How does a small protein grip a surface that mixes greasy helix faces with charged loops? Nonpolar side chains need a close fit to shut out water, while polar groups need partners to replace the water they lose. That is the problem a 91-residue minibinder faces on a DUF4145 domain-containing protein from Gammaproteobacteria.

Target: MRPKDLILSNYNNMVNIFHQESDRGAAVLAGSYVENLLGSYLIYCMKDKSVEEKVFSSNGPLSTFSQRIDIAQAFGYIDKKSAKRLDLIRKIRNHFAHHPFDASFDDSPVKDWASNLSSLLDWKDEHKIISDAMTPRISYLVNCGYFCAITHVKMAGVDL

Starting binder: MKEKIEKLAELIENNKDKLVVFVLLAVFEESEPKNVKKVFEKIKKVKDRMGLDFSPKAEKAIEEILSSDDSEDAKEALAELFYRLLVKYFQ

Predicted complex (target, then binder):
Amino acid sequence: MRPKDLILSNYNNMVNIFHQESDRGAAVLAGSYVENLLGSYLIYCMKDKSVEEKVFSSNGPLSTFSQRIDIAQAFGYIDKKSAKRLDLIRKIRNHFAHHPFDASFDDSPVKDWASNLSSLLDWKDEHKIISDAMTPRISYLVNCGYFCAITHVKMAGVDL
Amino acid sequence: MKEKIEKLAELIENNKDKLVVFVLLAVFEESEPKNVKKVFEKIKKVKDRMGLDFSPKAEKAIEEILSSDDSEDAKEALAELFYRLLVKYFQ
Repeated sequence: MRPKDLILSNYNNMVNIFHQESDRGAAVLAGSYVENLLGSYLIYCMKDKSVEEKVFSSNGPLSTFSQRIDIAQAFGYIDKKSAKRLDLIRKIRNHFAHHPFDASFDDSPVKDWASNLSSLLDWKDEHKIISDAMTPRISYLVNCGYFCAITHVKMAGVDL
Repeated sequence: MKEKIEKLAELIENNKDKLVVFVLLAVFEESEPKNVKKVFEKIKKVKDRMGLDFSPKAEKAIEEILSSDDSEDAKEALAELFYRLLVKYFQ
């Protein structure tokens, strides 16, 4: 895959699609968007972009989601918390991709991974409004959107 | 503080672009809590560079909340609002 600059309209369309998709559709589309955006972010960070096609090729060191996560963390382009978020997103996306008829956000292992994603979100909720409504599906989608927002802000040249 | 938060909530809920909420949440969660001017400057820069379409009224409402006497409480209240809006959107 040749990485492309992901633009704001693609991200906005992704968020709107999540609202209307089945669980499987949302999981795979959102997770794949995150994987692609991480690739675009690595290109943004690369000092020598001439090796782009080589490193993203099917046998290259950035060909897989897990490779992109590991390299981004190893070189400090993402922190440990972001790496954990992305790894959980990767596991959920892959589970739905490999189990098209029996995967569910309400069943293990997806439910357990989504619970871990919820623990990465930080809010005050004295009336339990957020926690009561934070389903495994919502937890996954919010974490995908959060990573995408951080990454697009950084790629726009805004230091966070 | 509650009245300012409710005013902002109404302004954002009338905006159909949910990307705004994700971007605002990212800025508030990742920025230094005690530097209100820097946070607001980042919001303006993000709006310009990403072409975000949130209203001047919403921008002013955020500034008024961030200029309160307790900027850390203001950021926590904003983050709580943004999470609440995102959860509601995906319901």

Every structure and every change in binding here comes from a computer model assessing predicted interfaces, with nothing measured. All mutations are in the binder, and the residues they touch belong to the target. Each mutant is built on and compared with the parent, the best design so far.

## Mutant 1: D17L/V27W/E29Y/Y89I

Problem: Binder Y89 touches target V15 and H19 and hydrogen-bonds to N16. E29 lies against Y146, near the like-charged D122, while D17 and V27 only graze the target. What do these more hydrophobic replacements do?

Solution: Predicted affinity decreases sharply, and the binder shifts. W27 and Y29 find new partners, but I89 keeps only a backbone hydrogen bond to H19. Losing the tyrosine's contacts may outweigh the gains.

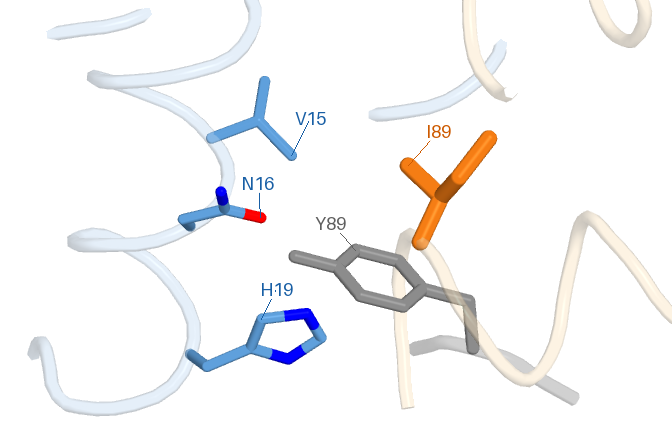
Y89I beside target V15, N16 and H19, with the old side chain gray, the new one orange and target residues blue. Throughout, dashed lines are the polar contacts of just the one model drawn; some don't hold up in repeat predictions, and the text doesn't count them.

## Mutant 2: K18L/L25I/E80D/Q91E

Problem: Binder L25 rests on target Y146, and E80 meets K124 near the acidic D125. K18 and Q91 hardly make contact. How do these substitutions fare?

Solution: The mutant is far less likely to bind, by the model. I25 still touches Y146 and L18 reaches V15, but D80 trades K124 for H127. Binder V87 also loses M134 and I138, so weaker hydrophobic packing may contribute.

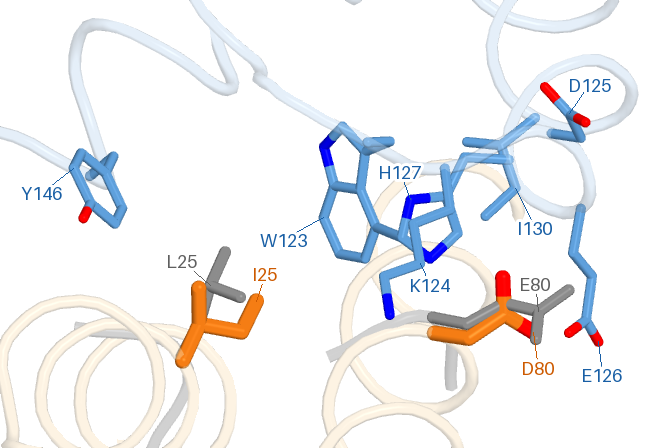
E80D and L25I, with target residues including K124, D125, H127 and Y146.

## Mutant 3: A26V/I43L/F54I

Problem: Binder A26 sits against target A149 and I150, while I43 and F54 have no lasting target contact. What happens when all three change?

Solution: Predicted affinity increases, and this mutant becomes the parent. V26 keeps both neighbours and adds Y146, plausibly filling spare room. L43 and I54 remain off the interface, though they could contribute through the binder's fold.

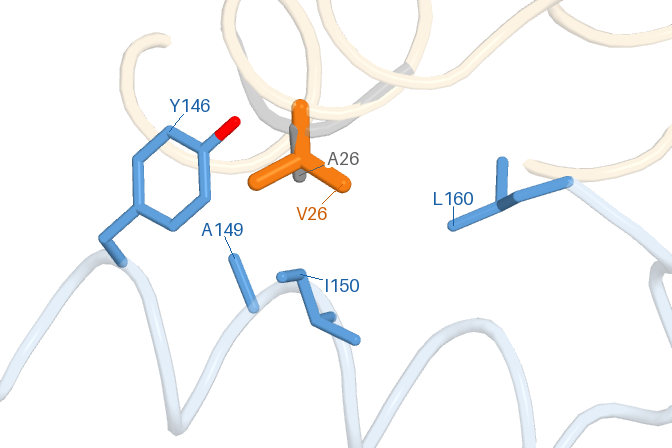
A26V among target Y146, A149, I150 and L160.

## Mutant 4: L25I/V46L/Y89R

Problem: Binder L25 contacts target Y146, V46 contacts V153 and V158, and Y89 lies along V15, N16 and H19. Can two reshaped aliphatic residues and an arginine serve here?

Solution: The model predicts a large decrease in affinity. I25 retains Y146, L46 moves to A156, and R89 hydrogen-bonds to N16 and H19. Those bonds may not compensate for the missing ring or the lost valine contacts.

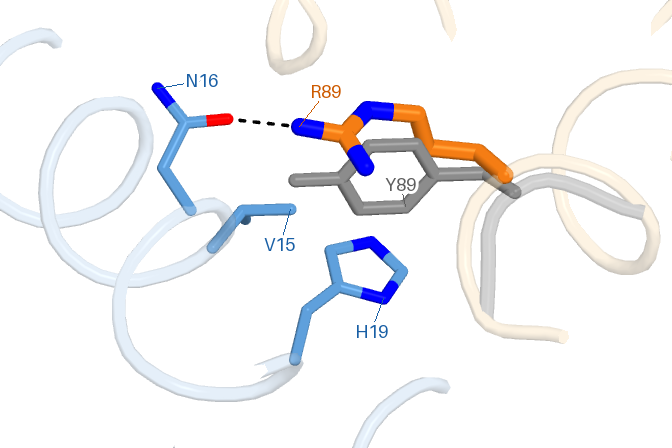
Y89R beside target V15, N16 and H19.

## Mutant 5: L19F/V23A/R49K/Y83Q

Problem: Binder L19 touches target L8 and Y11, V23 touches A149, and R49 bonds to the backbone of A156 and G157. Y83 spans L121, D122, W123 and I130. How does enlarging one and trimming three play out?

Solution: Predicted affinity is essentially unchanged, and the parent stays. F19 reaches I7, C148, A149 and H152. A23 nearly loses contact, K49 drops the backbone bonds, and Q83 retains just W123 and I130. Gains and losses may cancel.

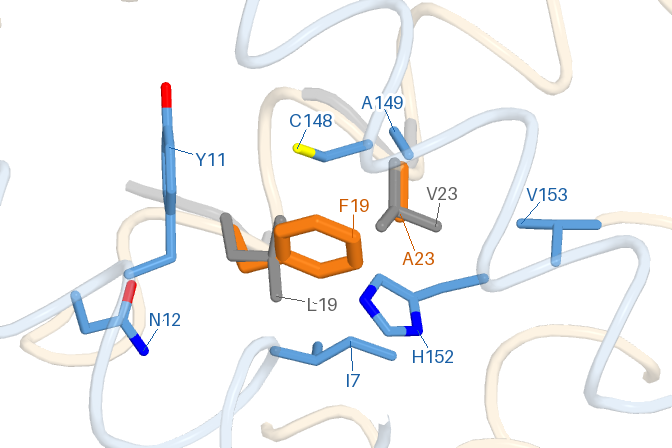
L19F and V23A, with target residues including I7, C148, A149 and H152.

## Mutant 6: L19F/M50L/E80N/F90Y

Problem: Binder L19 meets target L8 and Y11, M50 meets H152 and V153, and E80 is near D125. F90 nestles among V15, I138, L141 and V142. What does this combination do?

Solution: It is more likely to bind, by the model, and all four mutations carry forward into a new parent. F19 contacts Y11, A149 and H152, L50 adds A156, and Y90 exchanges V15 for H19. N80 removes a likely repulsion and hydrogen-bonds to the K124 backbone. Any of these could help.

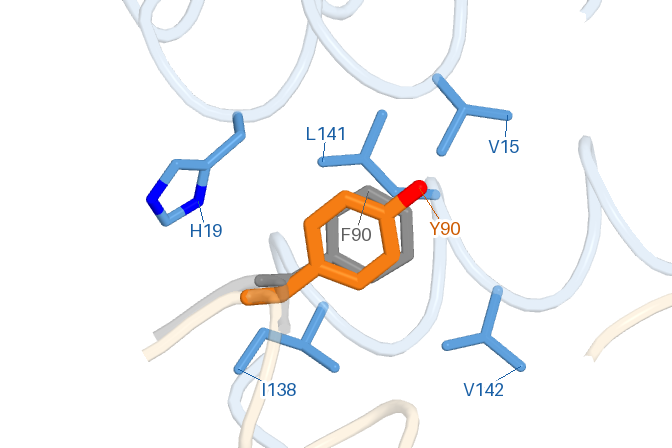
F90Y among target V15, H19, I138, L141 and V142.

## Mutant 7: E30S/Y83M/Y90N

Problem: Binder E30 hydrogen-bonds to target Y146, Y83 bonds to the D122 backbone, and Y90 covers H19, I138, L141 and V142. How do smaller side chains compare?

Solution: Predicted affinity decreases. S30 touches only L160, M83 loses D122, and N90 keeps only I138. Lost hydrogen bonds and reduced burial probably both matter.

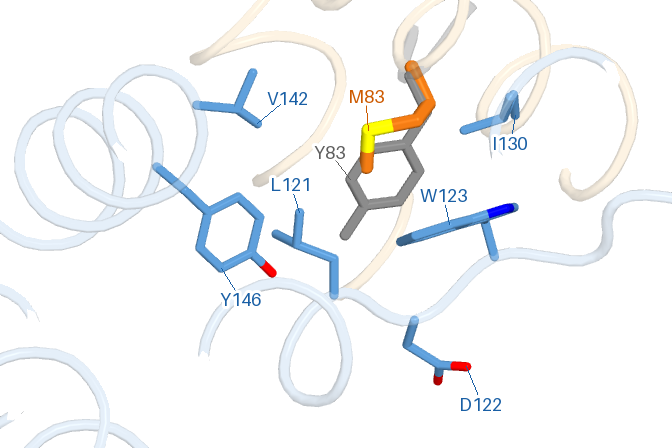
Y83M with target L121, D122, W123 and I130 nearby.

## Mutant 8: F19M/G51V/Q91W

Problem: Binder F19 lies against target Y11, A149 and H152, while G51 brushes L8 and Q91 skims H19, A133 and I138. What follows from a flexible residue at 19 and bulkier ones in the loops?

Solution: By the model, binding becomes much less likely. The binder moves, although M19 retains the ring's partners and adds L8. Neither V51 nor W91 gains a firm contact. Valine might strain a loop that relies on glycine's flexibility.

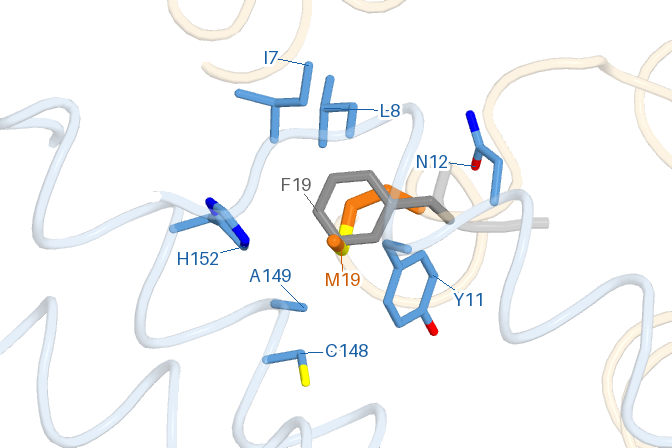
F19M with target residues including L8, Y11, A149 and H152.

## Mutant 9: E29K/K44M/R84K/Y90F

Problem: Binder E29 touches target Y146, K44 has no steady partner, and R84 grazes I129 and I130. Y90 occupies the patch around L141. What do a charge reversal and these accompanying changes bring?

Solution: A decrease in predicted affinity. K29 forms a salt bridge with E126, while M44 and K84 make no lasting contact. The binder shifts, leaving F90 with only V142 and pulling F19 off A149 and H152, which probably costs more than the bridge supplies.

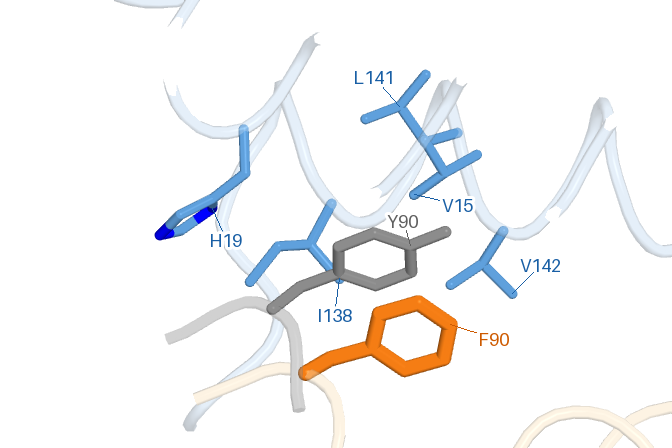
Y90F with target V15, H19, I138, L141 and V142.

## Mutant 10: F22L/V26M/Y90F

Problem: Binder F22 covers target V142 and G145, V26 meets Y146, A149 and I150, and Y90 reaches from H19 to V142. How does rearranging this hydrophobic bulk turn out?

Solution: Predicted affinity decreases steeply. L22 loses V142, and F90 loses H19 and I138 while gaining V15. M26 extends to V153 and L160, but binder F19 and V23 lose contacts, suggesting that methionine crowds the helix out of position.

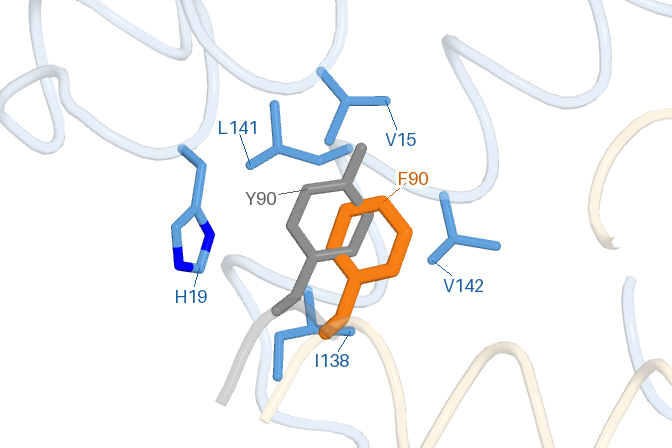
Y90F near target V15, H19, I138, L141 and V142.

## Mutant 11: F19W/F22W/Y90F

Problem: Binder F19 contacts target Y11, A149 and H152, F22 contacts V142 and G145, and Y90 adjoins L141. What if all three stay aromatic but change identity?

Solution: The mutant is about as likely to bind as the parent, by the model, and is not carried forward. W19 keeps A149 and H152, W22 adds Y11, N12 and Y146, and F90 holds I138, L141 and V142. Various rings seem acceptable when the main packing survives.

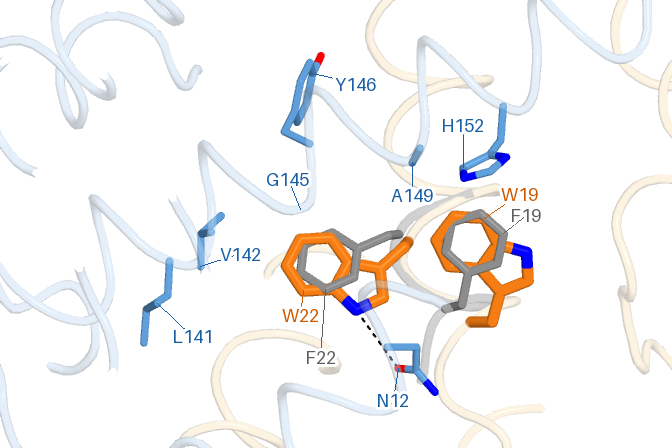
F22W and F19W, with target residues including N12, V142, Y146, A149 and H152.

## Mutant 12: V39Y/E76D/Y83D/Y90T

Problem: Binder V39 skims target V158 to L160, and E76 forms a salt bridge with K124. Y83 sits by W123 and Y90 by L141. What results from adding one tyrosine, replacing two and shortening an acid?

Solution: The model makes binding far less likely. D76 preserves the bridge and Y39 bonds to the D159 backbone, but D83 and T90 scarcely reach the target. Vacating both hydrophobic patches is the likely cost.

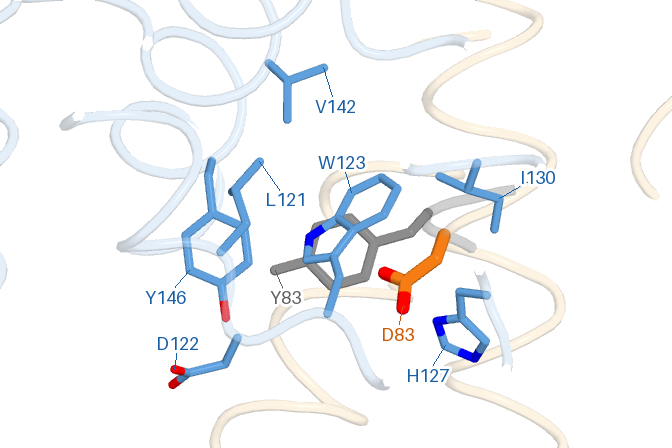
Y83D with target residues including L121, D122, W123 and I130.

## Mutant 13: K18R/V26M/E76A/Y90E

Problem: Binder K18 touches target V15, V26 sits by A149, E76 pairs with K124, and Y90 covers the L141 patch. How does the interface respond when charges move and position 26 grows?

Solution: Predicted affinity decreases greatly, with a change of pose. M26 adds W123, but R18 loses V15, A76 cannot form the salt bridge, and E90 retains only I138. A carboxylate probably suits that greasy patch poorly.

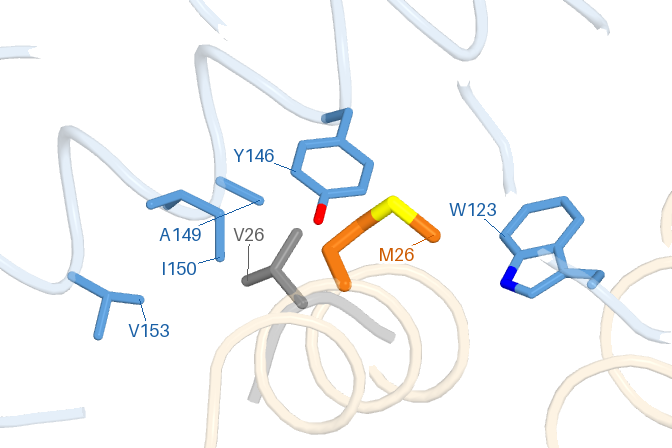
V26M among target W123, Y146, A149, I150 and V153.

## Mutant 14: D17M/R49Q/Y83R

Problem: Binder D17 grazes target N12, R49 hydrogen-bonds to the M155 backbone, and Y83 bonds to that of D122. Can other long side chains take over?

Solution: This mutant is less likely to bind, by the model. M17 finds no partner, and both backbone bonds disappear, possibly explaining the decline. R83 touches W123 and I130 without pairing with the acidic D122.

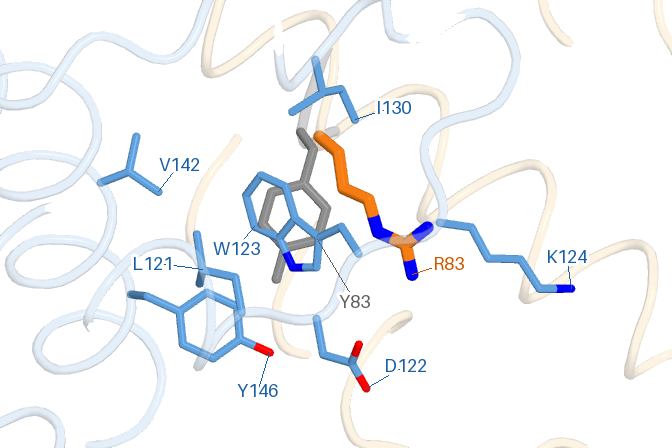
Y83R with target residues including D122, W123 and I130.

## Mutant 15: D17Y/F22Y/L86Y

Problem: Binder D17 hardly reaches target N12, F22 covers V142 and G145, and L86 also meets V142. What does tyrosine do at all three?

Solution: Predicted affinity decreases substantially. Y17 has no steady contact, Y86 keeps V142, and Y22 hydrogen-bonds to the V142 and Y146 backbones. The binder shifts and F19 loses its former partners, perhaps because accommodating the new hydroxyl at 22 displaces the helix.

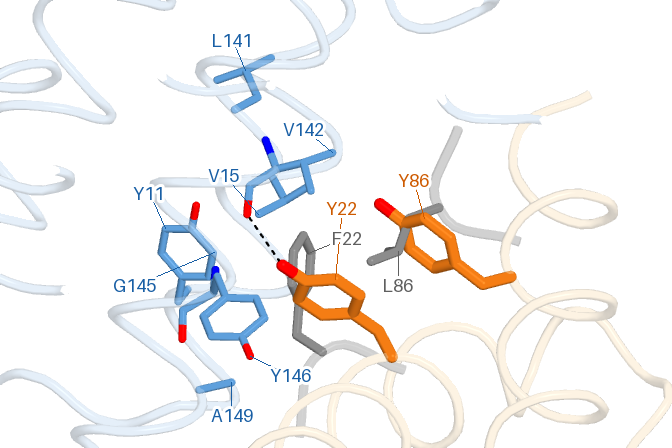
F22Y and L86Y, with target residues including V142, G145 and Y146.

## Mutant 16: L50P/Y83I/V87G/Y89E

Problem: Binder L50 touches target H152, V153 and A156, and V87 touches A133 and M134. Y83 lies by W123, and Y89 by V15 and N16. How do these four helix substitutions fare?

Solution: Binding is much less likely, by the model. The binder repositions, P50 and G87 largely lose contact, I83 moves toward M134, and E89 touches only H19. Proline and glycine may also destabilize their helices.

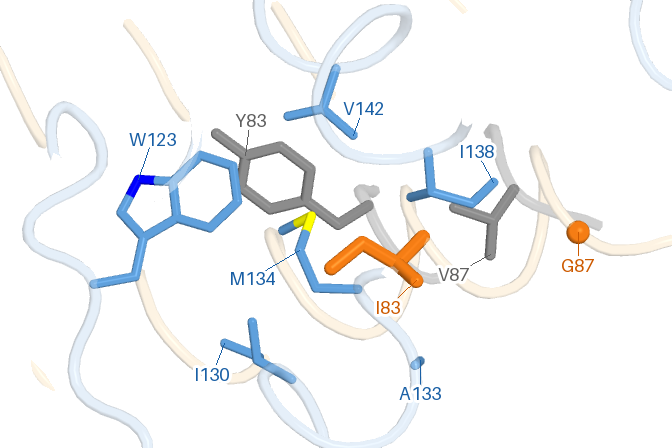
Y83I and V87G, with the old binder overlaid on the new pose, near target I130, A133, M134 and I138.

## What the target wants

The best design is mutant 6, carrying L19F/A26V/I43L/M50L/F54I/E80N/F90Y relative to the start. Its predicted affinity is higher and its modelled interface is confident, though no mutation was tested alone.

Final binder: MKEKIEKLAELIENNKDKFVVFVLLVVFEESEPKNVKKVFEKLKKVKDRLGLDISPKAEKAIEEILSSDDSEDAKEALANLFYRLLVKYYQ

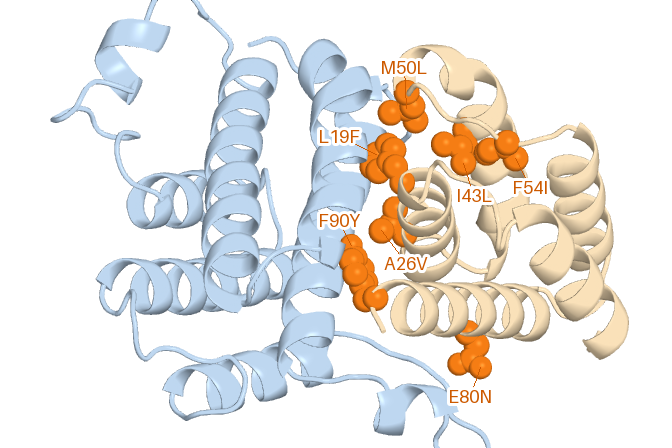
The final complex, with the target pale blue, the binder pale orange and side chains that differ from the start as orange spheres.

The predictions favor hydrophobic packing along the target helix from V142 to V153. Phenylalanine or tryptophan suits binder positions 19 and 22, compact valine suits 26, and leucine suits 25 and 50.

They also favor tyrosine at 89 beside target V15 and N16, and an aromatic ring at 90 over I138, L141 and V142. Tyrosine is the safest choice at 83, beside W123, although glutamine appears in a mutant with unchanged predicted affinity. Among polar contacts, the preferred design pairs binder E30 with target Y146, R49 with the M155 backbone, and E76 and neutral N80 with K124.

The model's results argue against small polar or charged residues at 90, replacing Y89, methionine at 26, leucine or tyrosine at 22, and helix-breaking residues in the interface. New contacts offer little predicted benefit when they come with a shift that breaks the existing packing.